Binder mutations at the surface of janus-B

The target is sex-regulated protein janus-B from a nematode of the class Chromadorea, and the sequence used may be one domain of the protein.

Target sequence: MPLADIADVDIDPKGVFKYILIQVTDNSTKQQKFVVRGYYRCSFHDDILQETKSSAPSDLKLKCVGGGRIKHDEIGKDILVYGYSYGYGRADHQIAVDILKQKYPDYNIHFSNDGY

Starting minibinder, 63 residues: QLKPISEMTPEQREELRLVADDIGEIQSVLYKADNGVPYDPKNLKFARKMYPENLEKFIRLLQ

The site on the target includes strand residues Val16, Lys18 and Arg69, a stretch containing Tyr40, Ser43, Phe44 and His45, a loop from Tyr84 to Gly89, and Tyr116. All structures and outcomes here, including any statement about binding, come from computation rather than experiment.

In the starting design, the binder's first helix runs from Glu14 and Arg17, beside target Tyr40, through Asp22 and Glu25, which form salt bridges to target Arg69 and Lys18 respectively. Binder Ile26 and Val29, with Phe46 and Met50 from the second helix, gather around target Tyr86. Each design below mutates the running best, initially the starting binder, and is compared with it.

E25I, in the first helix, ranks far worse. Binder Glu25 pairs with target Lys18 and hydrogen bonds to both the backbone and side chain of His45. Isoleucine can do neither, and the binder adopts a different pose in which the new residue rests against target Ser43 and Phe44. Losing the polar contacts probably explains the drop.

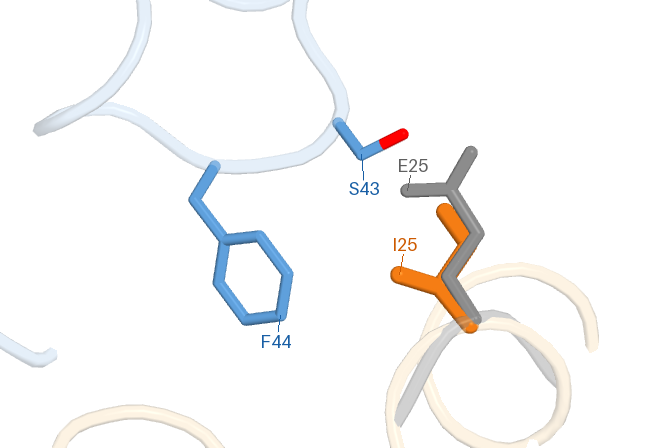
E25I near target Ser43 and Phe44, with the old binder laid onto the new pose, the old side chain in gray, the new one in orange and target residues in blue. The close-ups each come from a single predicted structure, whose polar contacts are dashed; only those that persist from model to model count as bonds in the text.

D22E gives a predicted loss. Binder Asp22 bridges to target Arg69 while lying against Tyr86. Glutamate keeps the salt bridge but leaves the tyrosine, and although binder Asn43 and Ala47 pick up contact with that ring, Met50 loses target Tyr116. Charge alone appears insufficient here, and the shorter acid seems to fit better.

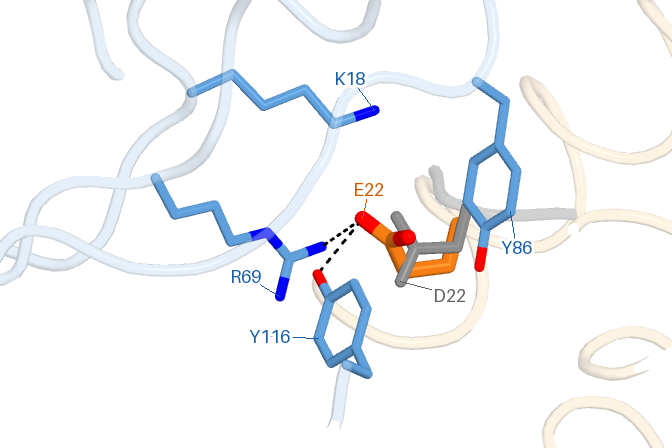
D22E with target Lys18, Arg69, Tyr86 and Tyr116.

D21N/A47I/K49E ranks far worse, and no reliable pose emerges. Beforehand, binder Asp21 contacts target Ser43 and makes a backbone hydrogen bond to Lys18. In the binder's second helix, Ala47 grazes target Tyr86 and Lys49 has no consistent partner. Isoleucine might crowd the tyrosine, but this design cannot separate the three mutations.

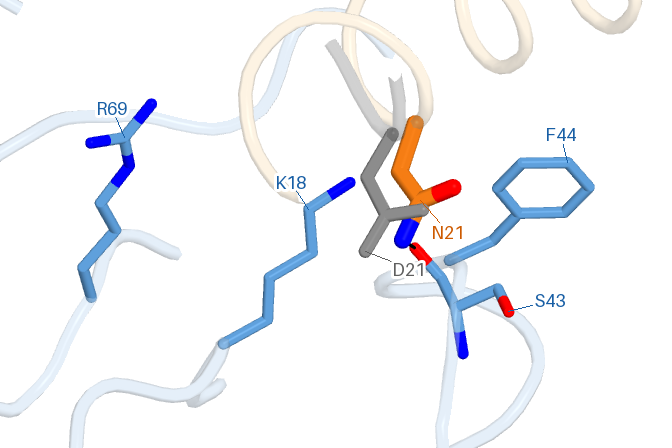
D21N with target Lys18, Ser43, Phe44 and Arg69.

D21V ranks better and becomes the running best. Valine keeps the contact with target Ser43 but not the backbone hydrogen bond to Lys18, which now forms a salt bridge with binder Asp22. Binder Ser28 and Tyr39 reach target Phe44 and Gly87, while binder Glu25 and Asn43 lose their links to Tyr86 and Gly87 respectively. Removing a charge beside Asp22 may let that acid engage both basic target residues.

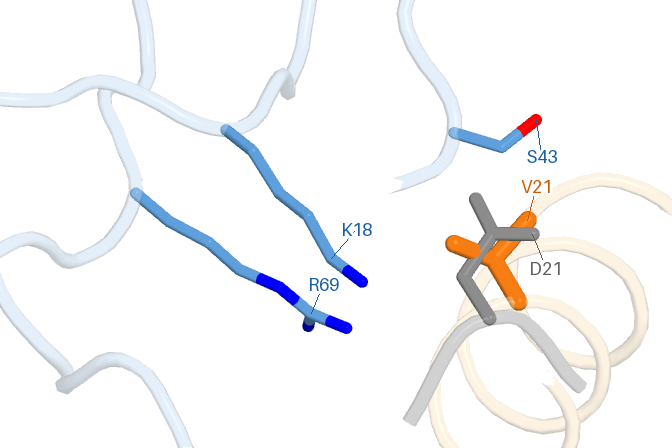
D21V with target Lys18, Ser43 and Arg69.

V21N/K42E/F46V brings a predicted gain and is carried forward. Binder Asn21 restores the backbone hydrogen bond to target Lys18 and stays uncharged. Glu42 brushes target Tyr84, where lysine had no steady contact, and the smaller Val46 meets the same target residues as phenylalanine: Tyr84, Tyr86 and Tyr116. Binder Asn43 adds hydrogen bonds to target Tyr84 and the Tyr86 backbone, although peripheral contacts from binder Ser28, Tyr39 and Ala47 lapse. The gain belongs to the set as a whole, but it shows that the asparagine also present in D21N/A47I/K49E can be accommodated.

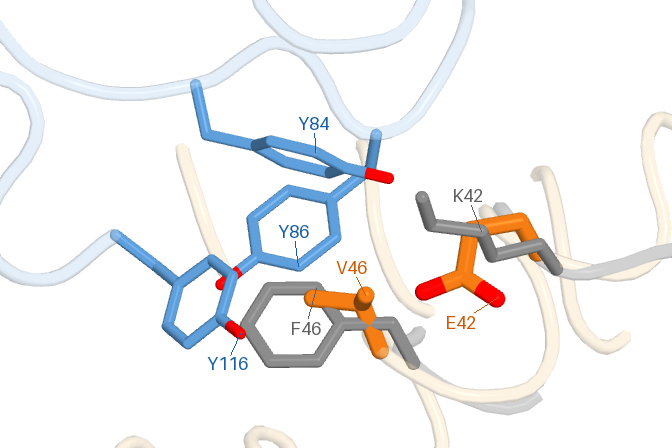
F46V and K42E with target Tyr84, Tyr86 and Tyr116.

R60K leaves the ranking essentially unchanged and is not retained. Neither basic residue makes a lasting target contact from this position late in the second helix, so a neutral result is unsurprising.

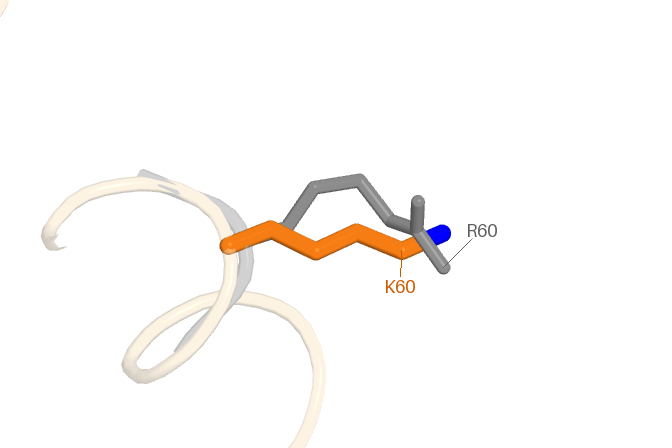
R60K, with no target residue close enough to draw.

R17Q/N43K/M50F produces a large predicted loss, with no dependable placement of the binder. Three interface residues change together. Binder Arg17 had hydrogen bonded to target Tyr40 and the Val16 backbone, Asn43 to target Tyr84 and the backbone of Tyr86 and Gly87, and Met50 had lain against target Tyr86 and Tyr116. The replacements differ in reach or shape, and any of them could be responsible.

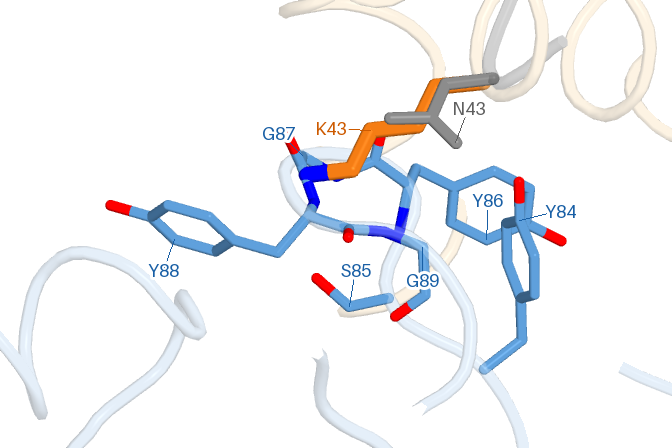
N43K beside the target loop from Tyr84 to Gly89, with the variant laid onto the earlier design's pose.

S28D ranks about the same, so serine stays. Aspartate makes fuller contact with target Phe44, which binder Ser28 only skims. A carboxylate is an indifferent partner for an aromatic ring, which may be why the closer contact earns nothing.

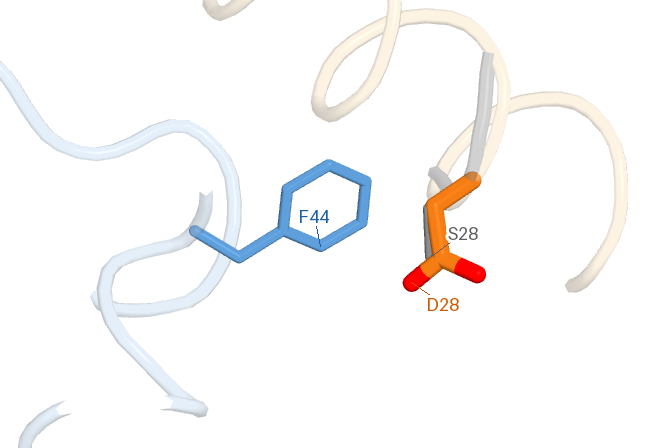
S28D with target Phe44.

E14L/L18N/N43S ranks far worse. Binder Leu14 touches target Val16 and Tyr40 but cannot make glutamate's hydrogen bond to the tyrosine. Binder Asn18 retains the contacts with target Arg69 while giving up leucine's hydrophobic contact with Val16. Binder Ser43 still bonds to target Tyr84 and the Tyr86 backbone, but no longer to Gly87. Binder Arg17 and Asn21 also lose hydrogen bonds, so the damage is widespread and cannot be assigned to one mutation.

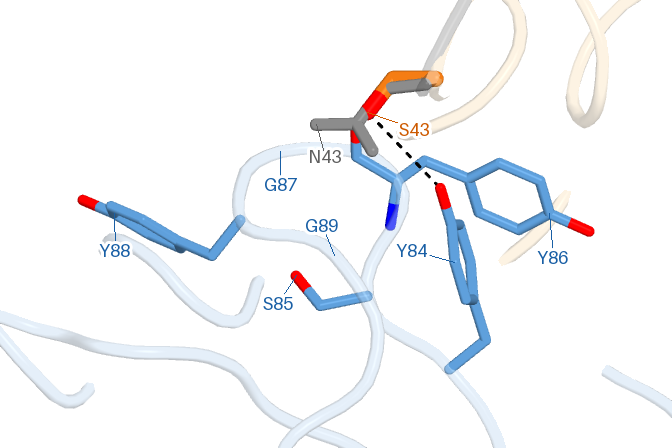
N43S beside the target loop from Tyr84 to Gly89.

V46L has no appreciable effect on the ranking and is set aside. Leucine keeps valine's contacts with target Tyr84 and Tyr86 but not Tyr116. Binder Ser28, Tyr39 and Ala47 gain contacts, while Asp22, Glu25 and Val29 draw away from target Tyr86. The aromatic patch seems to accept either aliphatic residue by redistributing its packing.

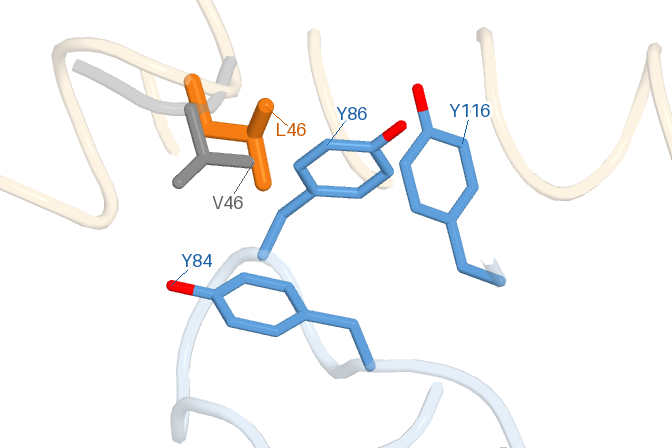
V46L with target Tyr84, Tyr86 and Tyr116.

E42A ranks level with the running best, which keeps its glutamate. Both side chains only just reach target Tyr84. The acid at binder position 42 therefore seems to contribute little, and is unlikely to explain the gain from V21N/K42E/F46V.

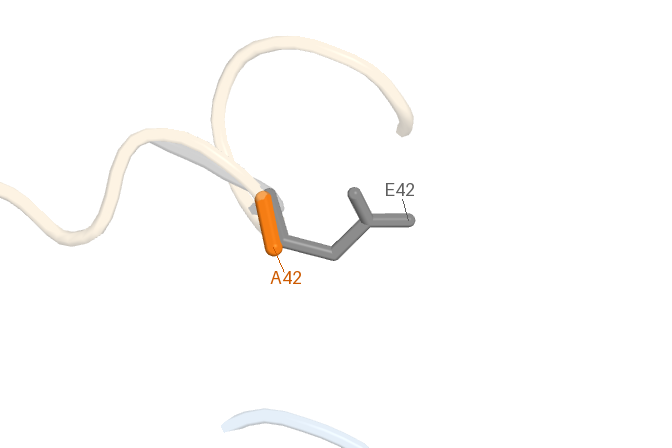
E42A, with no target residue near enough to be shown.

With L18W/A47M/M50F, the predicted loss is large. Binder Trp18 gives up leucine's place against target Val16 and instead meets Lys18, Arg69 and Tyr116. Binder Met47 engages target Tyr86 more than alanine did, but Phe50 hardly reaches that ring and loses methionine's contact with Tyr116. The pose shifts, and despite new contacts from binder Val19 and Asn21, Glu14 separates from target Tyr40 and Arg17 loses its bond to the Val16 backbone. The combined bulk probably displaces the binder.

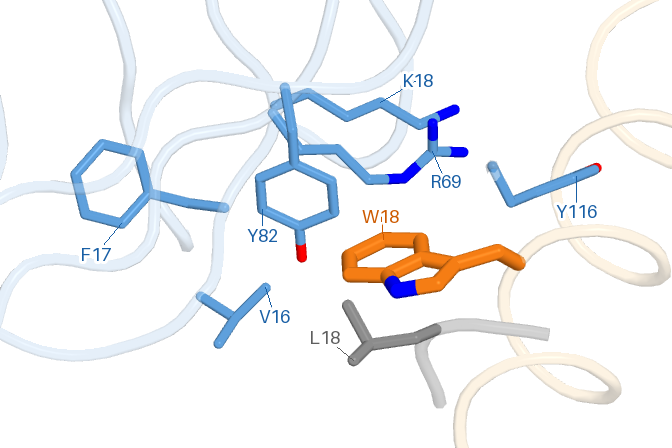
L18W with target Val16, Lys18, Arg69, Tyr116 and neighboring residues.

E14F ranks worse. Phenylalanine lies against target Val16 and Tyr40 but lacks glutamate's hydrogen bond to the tyrosine. Binder Arg17 switches its backbone partner from target Val16 to Tyr40, and binder Asn21 loses its bond to target Lys18. As with leucine at this position, added hydrophobic contact apparently does not make up for the disturbed hydrogen bonds.

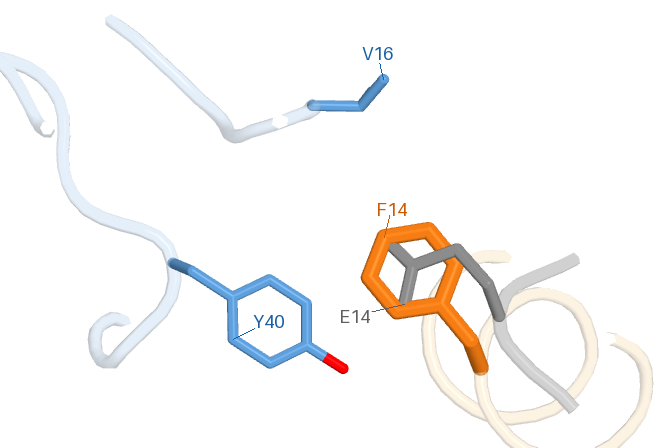
E14F with target Val16 and Tyr40.

D22L causes a large predicted loss and leaves the pose unresolved. In the running best, binder Asp22 forms salt bridges with both Lys18 and Arg69 of the target and touches Tyr86. Leucine is similar in shape but uncharged, which suggests that the two basic residues need an acid at this spot.

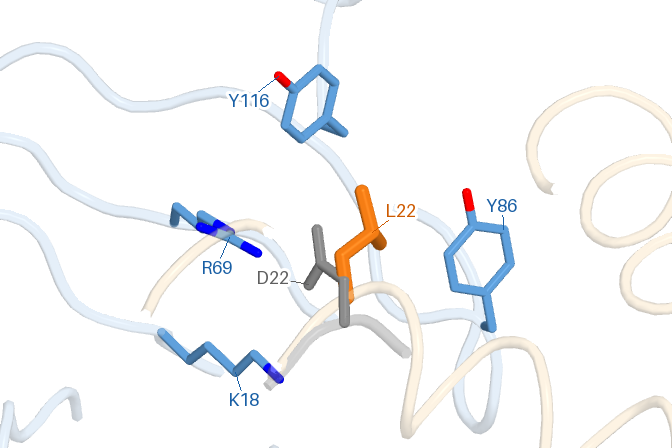
D22L with target Lys18, Arg69, Tyr86 and Tyr116.

N21L ranks about the same and is not adopted. Leucine preserves both the contact with target Ser43 and the backbone hydrogen bond to Lys18, although binder Asp22 loses its bridge to that lysine. The amide at position 21 thus appears dispensable, and Asp22's second salt bridge may not be essential by itself.

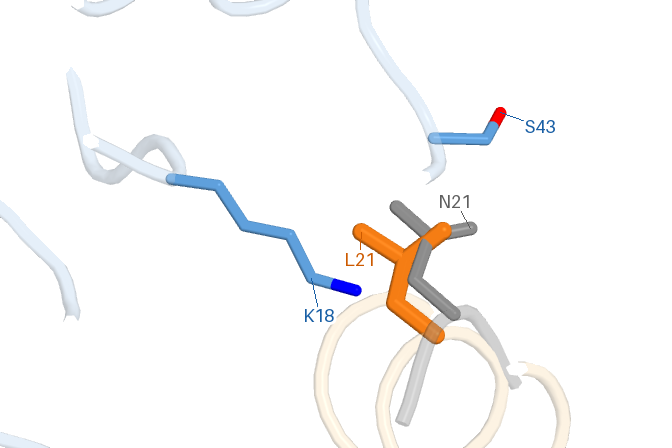
N21L with target Lys18 and Ser43.

D22F ranks far worse, with no trustworthy model of the complex. Although target Tyr86 is close by, an aromatic ring cannot replace aspartate's salt bridges to target Lys18 and Arg69. Together with the glutamate and leucine results, this points to a need for both negative charge and small size.

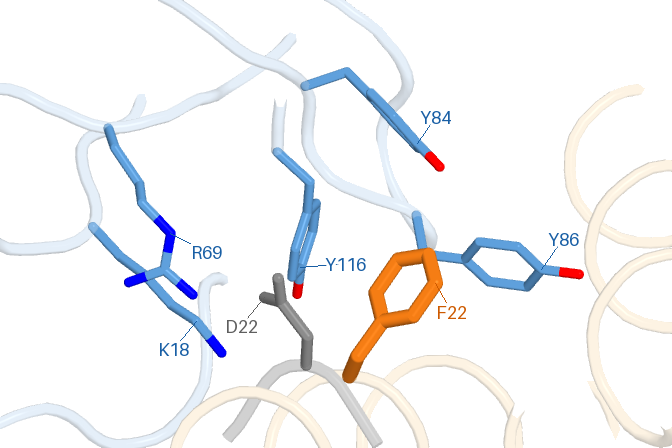
D22F with target Lys18, Arg69, Tyr84, Tyr86 and Tyr116.

D22P/E25D/A47K also incurs a large predicted loss and yields no settled pose. Proline removes binder Asp22's charge and may distort the first helix. Asp25 shortens the side chain that reaches target Lys18 and His45, and Lys47 puts a long, charged residue where alanine grazes target Tyr86. The change at position 22 could be enough, so little can be concluded about the other two.

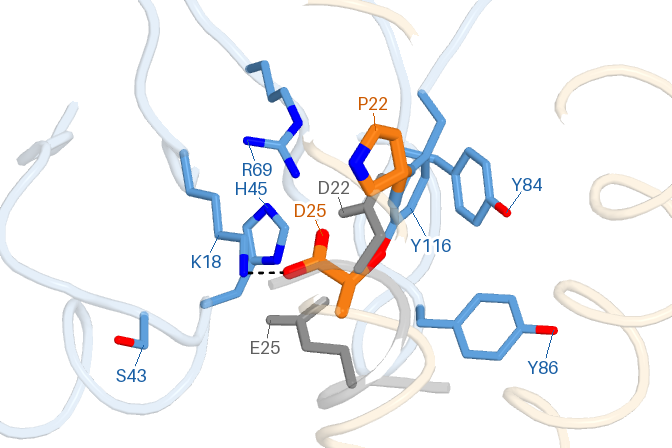
E25D and D22P with target Lys18, His45, Arg69, Tyr86 and nearby residues.

E25N makes little difference to the ranking, and glutamate is retained. Asparagine gives up the salt bridge and the bonds to target His45, but hydrogen bonds to target Lys18 and the Ser43 backbone while staying against Phe44 and Tyr86. Binder Asn21 rearranges to bond with target Lys18, Ser43 and Arg69. Set beside E25I, this suggests that position 25 needs hydrogen bonding more than it needs charge.

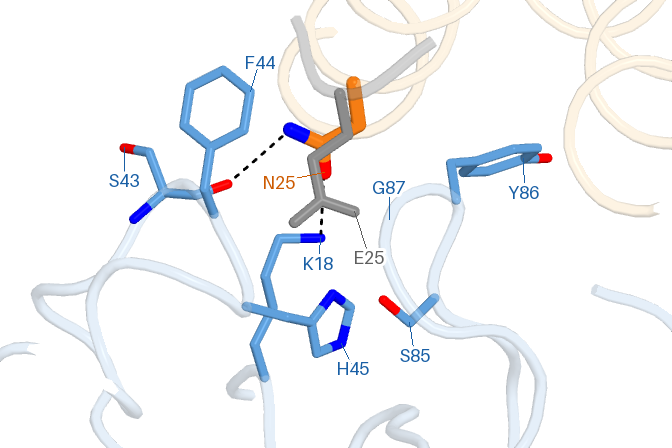
E25N with target Lys18, Ser43, Phe44, His45, Tyr86 and adjacent residues.

N35Q ranks better and becomes the running best. Neither amide, at the end of the binder's first helix, contacts the target consistently. Elsewhere, binder Tyr39 and Ala47 gain contacts with target Gly87 and Tyr86, while binder Glu25 and Asn43 lose theirs with Tyr86. These exchanges do not clearly explain the predicted gain, which may be indirect.

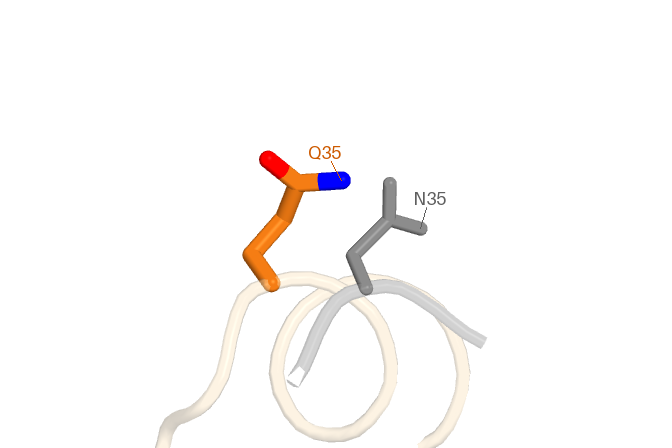
N35Q, with no target residue within drawing range.

This last design is the best overall, differing from the start by D21N/N35Q/K42E/F46V. It ranks far better than the starting binder, and its interface is predicted with confidence.

Final sequence: QLKPISEMTPEQREELRLVANDIGEIQSVLYKADQGVPYDPENLKVARKMYPENLEKFIRLLQ

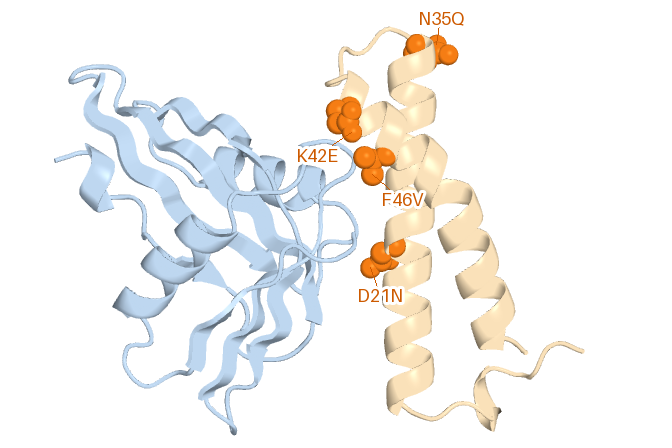
The final complex, with the target in pale blue, the binder in pale orange and side chains that differ from the start as orange spheres.

The predictions favor a binder with a polar center. Binder position 22 needs aspartate, facing target Lys18 and Arg69, as every substitution there ranks worse. Position 25 calls for a hydrogen-bonding partner for target Lys18, with glutamate or asparagine both serving. Position 21 does better uncharged, and accepts valine, asparagine or leucine. At one end of the interface, the models favor Glu14 bonded to target Tyr40. Binder Arg17 and Leu18 beside it, and Asn43 along the target's Tyr84 loop, are also worth keeping, although they are changed only in combinations.

At the other end, binder Ile26, Val29, Val46, Ala47 and Met50 provide modestly sized hydrophobic surfaces for target Tyr86, with Val46 and Met50 also reaching Tyr116. Position 46 takes valine or leucine about equally well, and positions 28, 42 and 60 tolerate the changes tried. Glutamine is preferred at position 35 without an evident interface role. The predictions argue against hydrophobic replacements at positions 14, 22 and 25, against lengthening the acid at 22, and against adding bulk at 18, 47 and 50 together.